Interviewer: The target is a DUF721 domain-containing protein from Bacteroidales, possibly just one domain of it, and the starting design is a 64-residue minibinder.

Target: MKRTDPEKIGDVLRQTLSNSGLTDRLYETRAINLWPSVVGDEIAALSSRPMIFKRIMTVYVRNAALRQELNMSRSSLVKIINETLGREVITDIRFR

Starting design: SLSLKERIEIVANQIEAIIRGLRVLSEEERKAAKEEANEVLEEVRELFPDSIFARLKKAVEDVQ

The two are predicted to dock like this:
Amino acid sequence: MKRTDPEKIGDVLRQTLSNSGLTDRLYETRAINLWPSVVGDEIAALSSRPMIFKRIMTVYVRNAALRQELNMSRSSLVKIINETLGREVITDIRFR
Amino acid sequence: SLSLKERIEIVANQIEAIIRGLRVLSEEERKAAKEEANEVLEEVRELFPDSIFARLKKAVEDVQ
């Protein structure tokens, strides 16, 4: 990567984003936005917008039976989210 | 000490400056670069509030 080589604008922009430290935030936002696609619209409507802190996604679900079913699926949900994004964004999901 | 909102604004300003720099390219190079810039902006759409995203898209459109 020499200063005399042409740089494509896309590479410059992606590098600017990477240098800013926002890449982790970008993937967290993508993971949050995936939630309705992963669980379906009915379950998403019964849950809060997810929050991510220290790689743990937290979702509030008032219905106790649904919360229990989601808790039983945590490992599958983590795997689906991370595989869809191609990156290990979260390590666990907690339903509250 | 910078909030996430402040960091997003700083990055948006940097991206806007890079986009405005495309004006020094030839007409054909500008067209290709604008297409590539739009691809990246759509890729990272979720990062930006609507108002900031609109500002960045307008910056690309304004490159002659």

How does the binder sit?

Designer: It lays two helices against a mostly helical stretch of the target. On the first, binder I15 and I18 cover a hydrophobic strip formed by target I9, V12, L13 and L17, while L4, I8 and V11 lie further along, against target S20, L22 and R25. On the second, binder V40 rests on target G10, L13 and R14, and E43 forms a salt bridge with that arginine. These structures and all effects on binding are predictions, presumably reasonable guesses, but not measurements.

Interviewer: The first step is E36Q, in the second helix. The glutamate touches target I9 and G10 and hydrogen-bonds to the G10 backbone. What happens?

Designer: It ranks about the same, so the starting design stays. Glutamine hydrogen-bonds to the backbone of target P6, E7, I9 and G10. The charge seems dispensable here, though the extra bonds bring no evident gain.

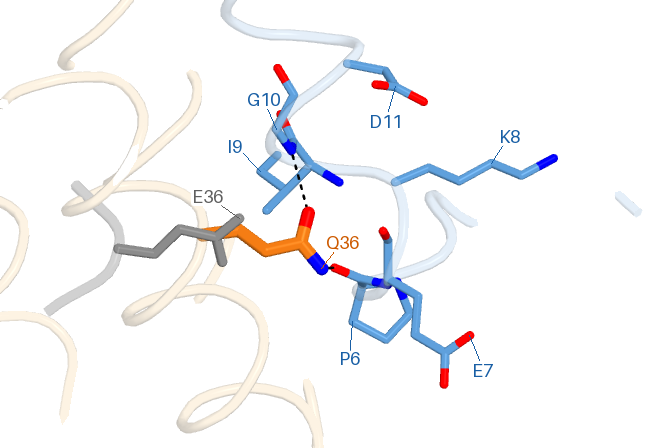
E36Q beside target P6 through D11, with the old side chain in gray, the new one in orange and target residues in blue. Only one of the repeated predictions is pictured each time, with dashes for its possible hydrogen bonds; the text counts only contacts that most of the models share.

Interviewer: What about L4N, early in the first helix, where leucine leans on target R25?

Designer: The modelled interaction is essentially unchanged, and the mutation is left out. Asparagine still meets R25, so this contact apparently tolerates a polar residue.

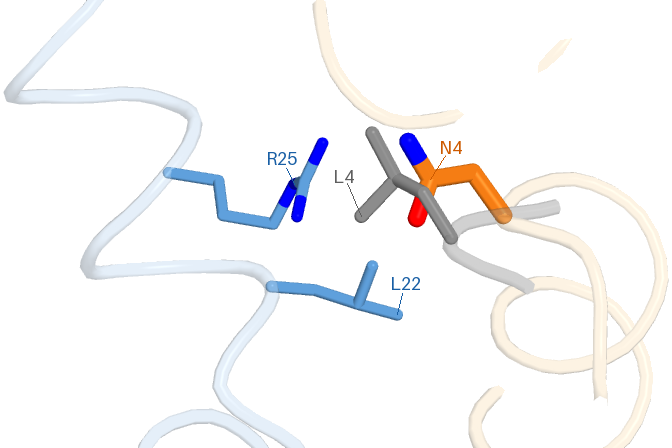
L4N with target L22 and R25.

Interviewer: A37G removes a methyl group in the second helix that only grazes target I9 and L13.

Designer: It is computed to be neutral and is not adopted. Glycine stays just as marginal. Nearby, binder I19 gains target L13 while I18 and A33 lose target I9, shifts that may cancel out.

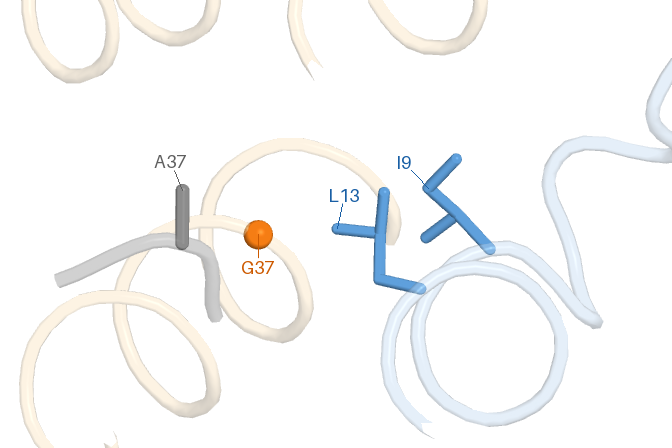
A37G with target I9 and L13.

Interviewer: E43I replaces the glutamate that pairs with target R14 and also has a backbone hydrogen bond with target R30.

Designer: The modelled interface deteriorates, so E43 stays. No reliable binding arrangement emerges to inspect, but isoleucine cannot form a salt bridge, a likely part of the cost.

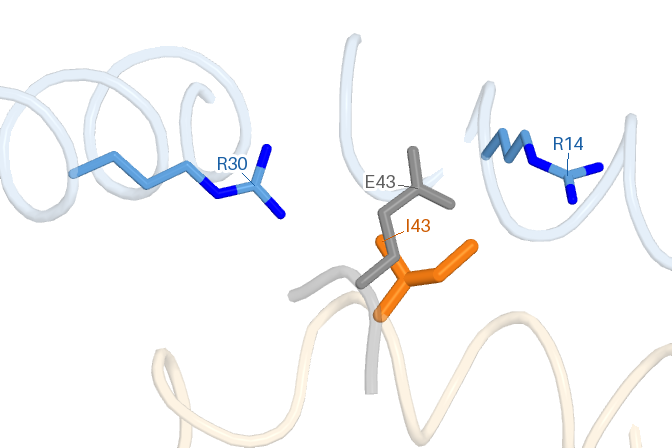
E43I with target R14 and R30.

Interviewer: And I15A? That isoleucine, in the first helix, sits against target L13 and L17.

Designer: This variant ranks worse and is discarded. Its placement on the target is uncertain. Presumably alanine is too small to cover those leucines.

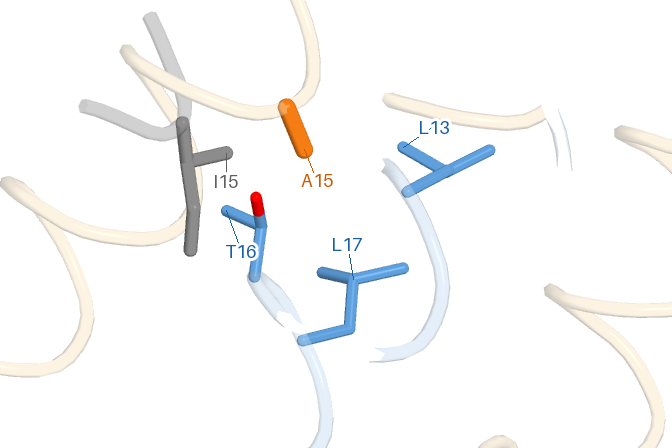
I15A with target L13, T16 and L17.

Interviewer: L22Y changes the binder's loop between the helices, where leucine contacts target I9.

Designer: The binder is predicted to bind more tightly, and this becomes the best design so far. Tyrosine keeps the I9 contact and hydrogen-bonds to the backbone of target E7 and I9. A ring tipped with a hydroxyl may suit a spot where a hydrophobic side chain adjoins accessible backbone.

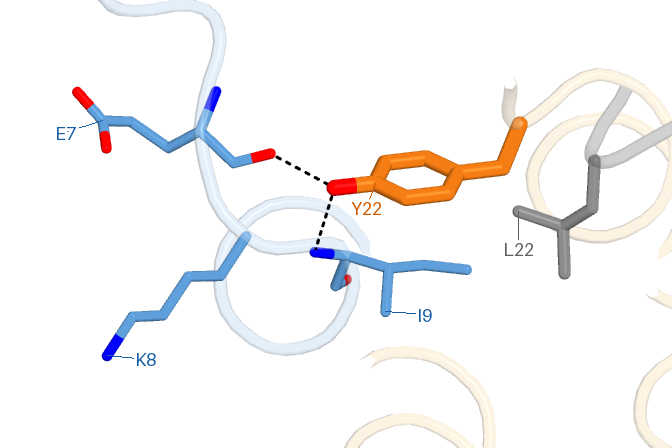
L22Y with target E7, K8 and I9.

Interviewer: With Y22 in place, how does I15L fare? The isoleucine lies on the target's strip around L13 and L17.

Designer: There is no clear change in ranking, so isoleucine remains. Leucine contacts target L13, T16 and L17, and, being the same size, probably fills the space comparably.

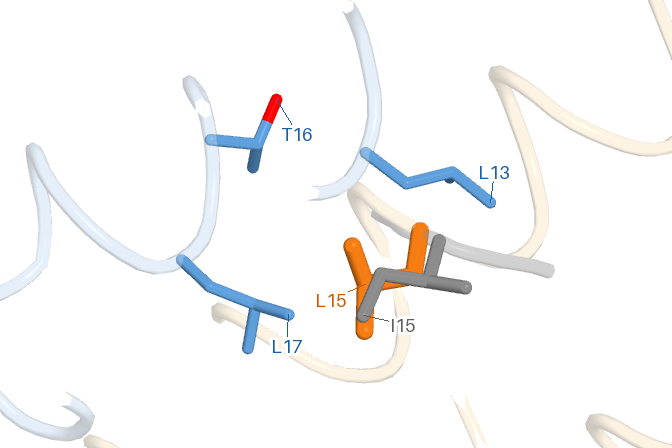
I15L with target L13, T16 and L17.

Interviewer: Then E36W. The glutamate now touches target K8 and still hydrogen-bonds to the G10 backbone.

Designer: The modelled interaction gets far weaker, and the mutation is dropped. The prediction settles on no dependable pose. Since glutamine is tolerated, lost charge is an unlikely explanation on its own. The bulky ring may not fit so near the target's backbone.

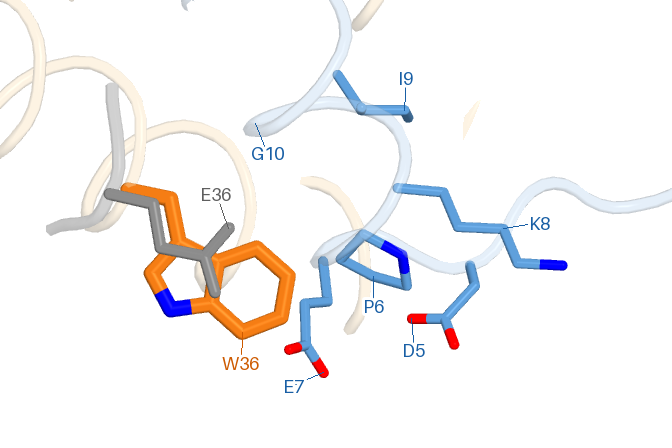
E36W with target D5 through G10.

Interviewer: A33V enlarges a second-helix alanine that just brushes target I9.

Designer: It ranks level with the best design so far and is not kept. Valine does pack against I9, but that extra contact seems to be worth little.

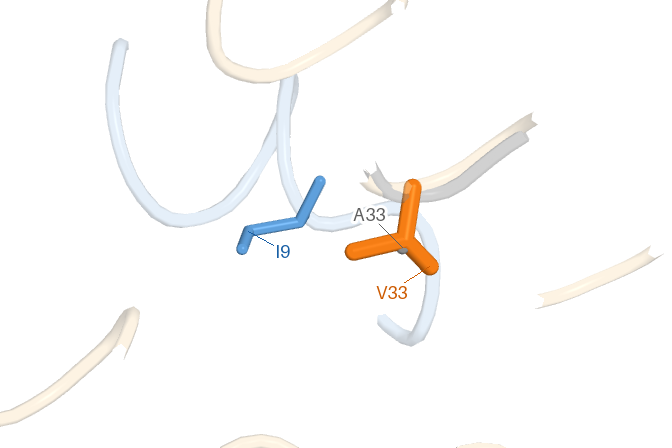
A33V with target I9.

Interviewer: What does I18M do? This first-helix isoleucine nestles against target V12, L13 and T16.

Designer: It is computed to be strongly unfavorable, so I18 stays. The complex is too uncertain to read contacts from. Methionine is also hydrophobic, which suggests that isoleucine's compact, branched shape matters.

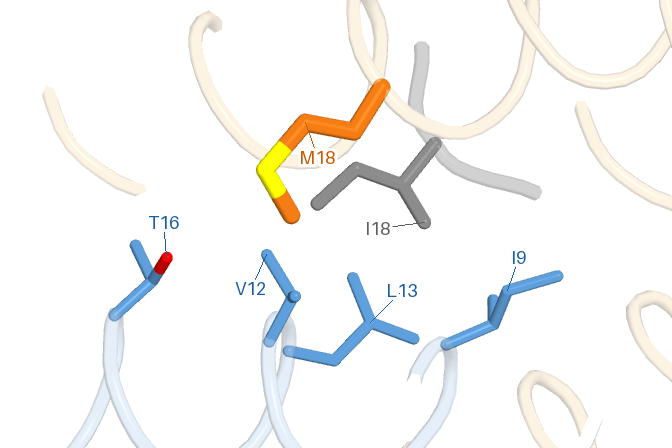
I18M with target I9, V12, L13 and T16.

Interviewer: V44N puts an amide in the second helix, where valine meets target L17.

Designer: The modelled interface improves, making L22Y+V44N the best design so far. Asparagine still touches L17, while binder L4 gains target L26 and T29, and I8 gains target L22. The local contact doesn't explain the benefit, which may come from a shift in how the binder sits.

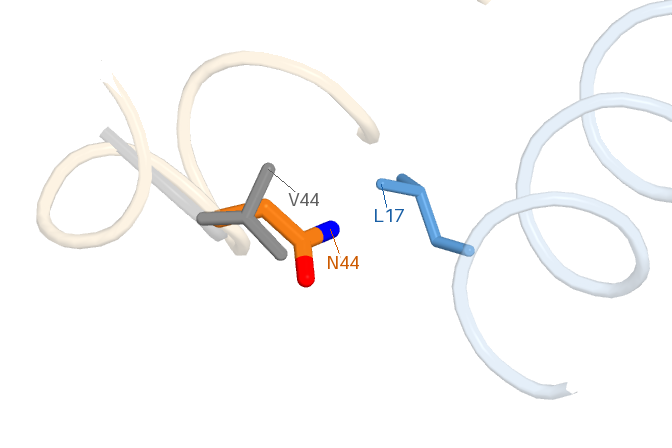
V44N with target L17, the old binder overlaid on the new pose.

Interviewer: Q14R introduces a positive charge in the first helix, where glutamine only skims target T16.

Designer: The design is predicted to bind much more weakly, so glutamine stays. Arginine packs against T16, but binder residue 15 loses that threonine, and L4 loses target L26 and T29. The longer side chain may nudge the helix out of position.

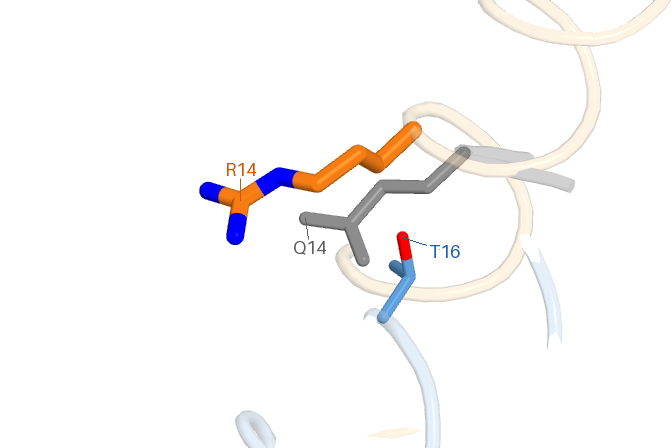
Binder mutation Q14R with target T16.

Interviewer: How about R7P? The arginine, also in the first helix, lightly touches target L22 and R25.

Designer: That ranks worse and is set aside. Proline contacts R25, and binder E36 gains a salt bridge to target R14 while losing K8. However, binder I15 loses target T16 and I19 loses target L13. Proline lacks the backbone hydrogen a helix uses for bonding, so distortion is a plausible cause.

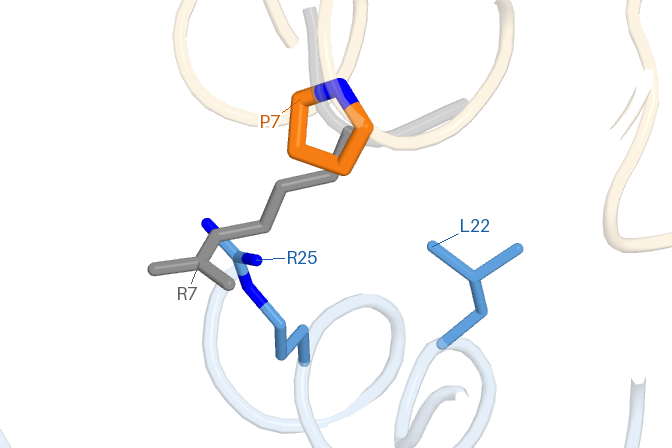
R7P with target L22 and R25.

Interviewer: A17S alters a first-helix alanine with no consistent target contact.

Designer: The modelled interaction holds about steady, and alanine is retained. Serine doesn't engage the target either, which probably explains the indifference, although binder I15 loses target T16.

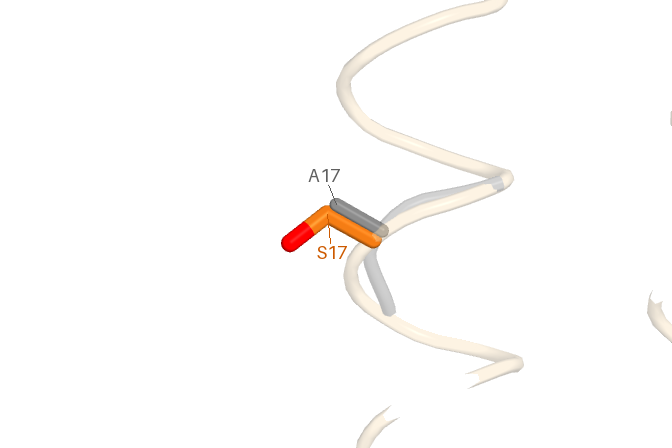
A17S, with no target residue near enough to be drawn.

Interviewer: E46R reverses a charge in the second helix. In the best design so far, the glutamate touches target L26, hydrogen-bonds to Y27 and forms a salt bridge with R30.

Designer: The mutation is computed to be unfavorable and is not carried forward. Arginine makes only glancing contact with those residues. Both polar links are gone, and its charge probably repels target R30.

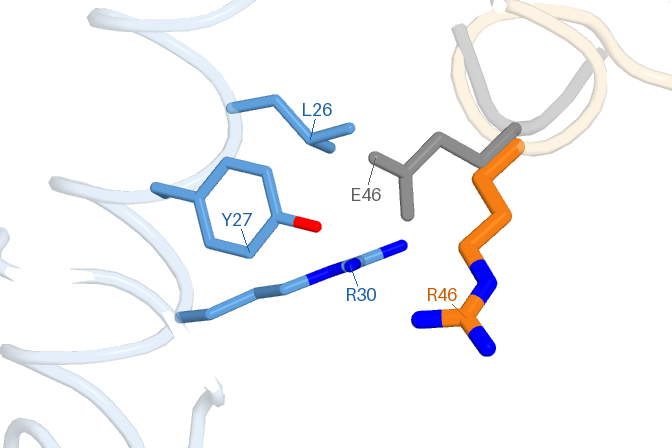
E46R with target L26, Y27 and R30.

Interviewer: I15L comes up again, now alongside Y22 and N44. The isoleucine contacts target L13, T16 and L17.

Designer: This time it ranks better, and it joins the best design so far. Leucine touches the same residues, while binder L47 gains target L26. The earlier, neutral attempt lacked N44, so leucine's benefit may depend on how that design sits, though the local contacts don't reveal why.

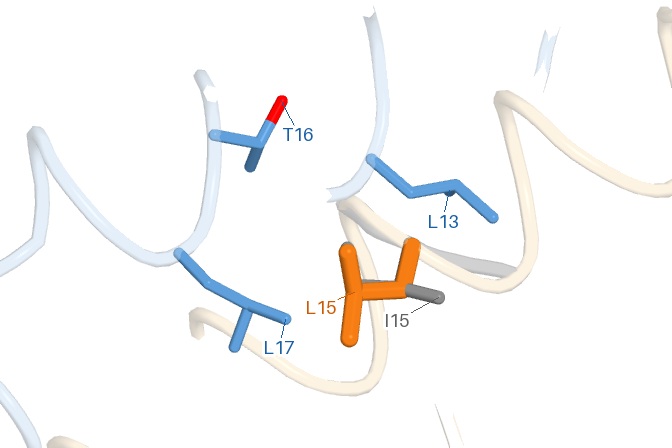
I15L in the design carrying Y22 and N44, with target L13, T16 and L17.

Interviewer: E46D keeps the charge but shortens the side chain. The glutamate rests on target L26 and Y27, with its hydrogen bond to Y27 and salt bridge to R30.

Designer: The modelled interface deteriorates sharply, so E46 stays. Aspartate hardly reaches L26 and R30, both polar links vanish, and binder L47 loses target L26. Taken with the arginine result, this suggests the position needs both negative charge and glutamate's length.

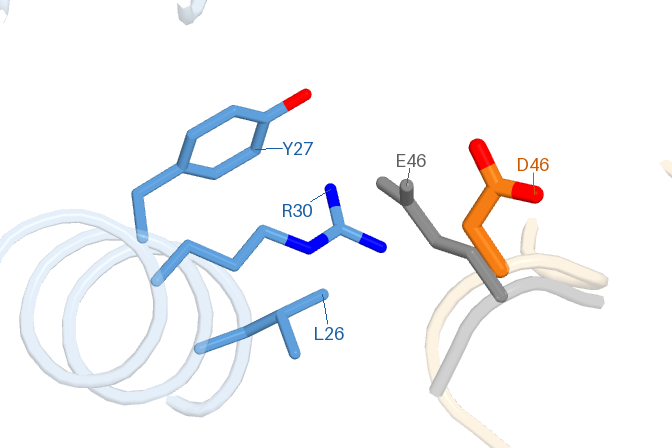
E46D with target L26, Y27 and R30.

Interviewer: And L15F, replacing the leucine that lies against target L13, T16 and L17?

Designer: It is predicted to bind more weakly, so leucine remains. Phenylalanine keeps those partners, and contacts even appear elsewhere, including binder Q14 with target T16 and L47 with target L17. The contacts don't account for the decline. Since alanine also ranks worse, a medium-sized side chain probably fits best.

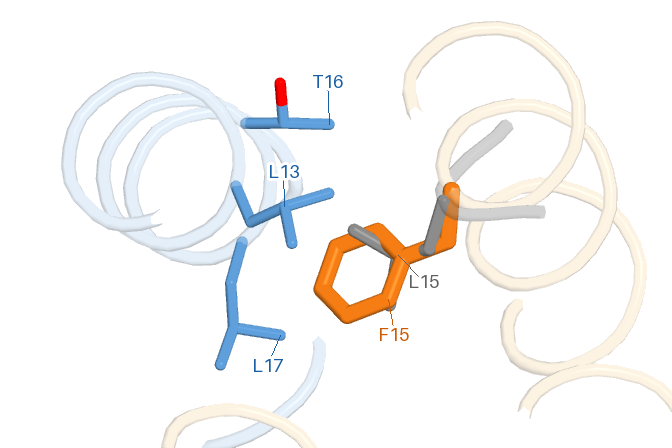
L15F with target L13, T16 and L17.

Interviewer: Which design comes out best overall?

Designer: The one carrying I15L+L22Y+V44N. It ranks far better than the start, and its interface is predicted with confidence.

Final design: SLSLKERIEIVANQLEAIIRGYRVLSEEERKAAKEEANEVLEENRELFPDSIFARLKKAVEDVQ

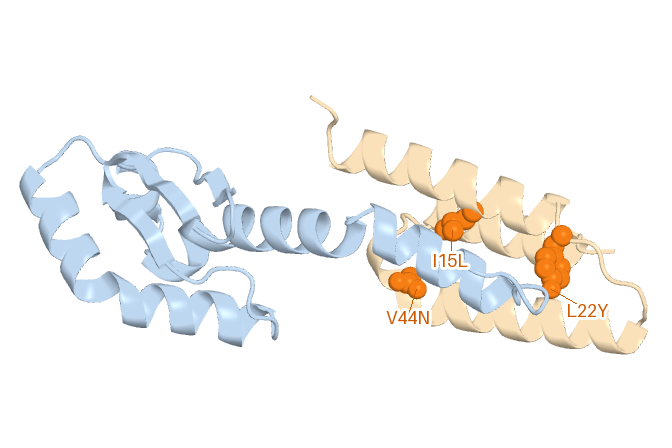
The whole final complex, with the target in pale blue, the binder in pale orange and the side chains that differ from the start as orange spheres.

Interviewer: What does this target want from a binder?

Designer: The predictions favor well-fitted hydrophobic side chains over the target's strip from I9 to L17: leucine at binder position 15 and isoleucine at 18, supported by I19 and V40. Binder L4, I8, V11 and L47 extend the coverage across target S20 to T29. Tyrosine is favored at loop position 22, against target I9. So is asparagine at 44, against target L17, though its benefit may be indirect.

Around that core, they favor glutamates facing the target's arginines. Binder E39 and E43 pair with target R14, and E46 reaches both R30 and Y27. Position 36 accepts glutamate or glutamine beside the backbone near target G10, while positions 4, 17, 33 and 37 tolerate the modest changes tried.

The predictions argue against shrinking or enlarging binder residue 15, methionine at 18, tryptophan at 36, arginine at 14 and proline at 7. They also disfavor trading E43 for a hydrophobic residue, and shortening E46 or reversing its charge. Extra contacts alone do not reliably help: in these models, shape, charge and reach appear to matter more.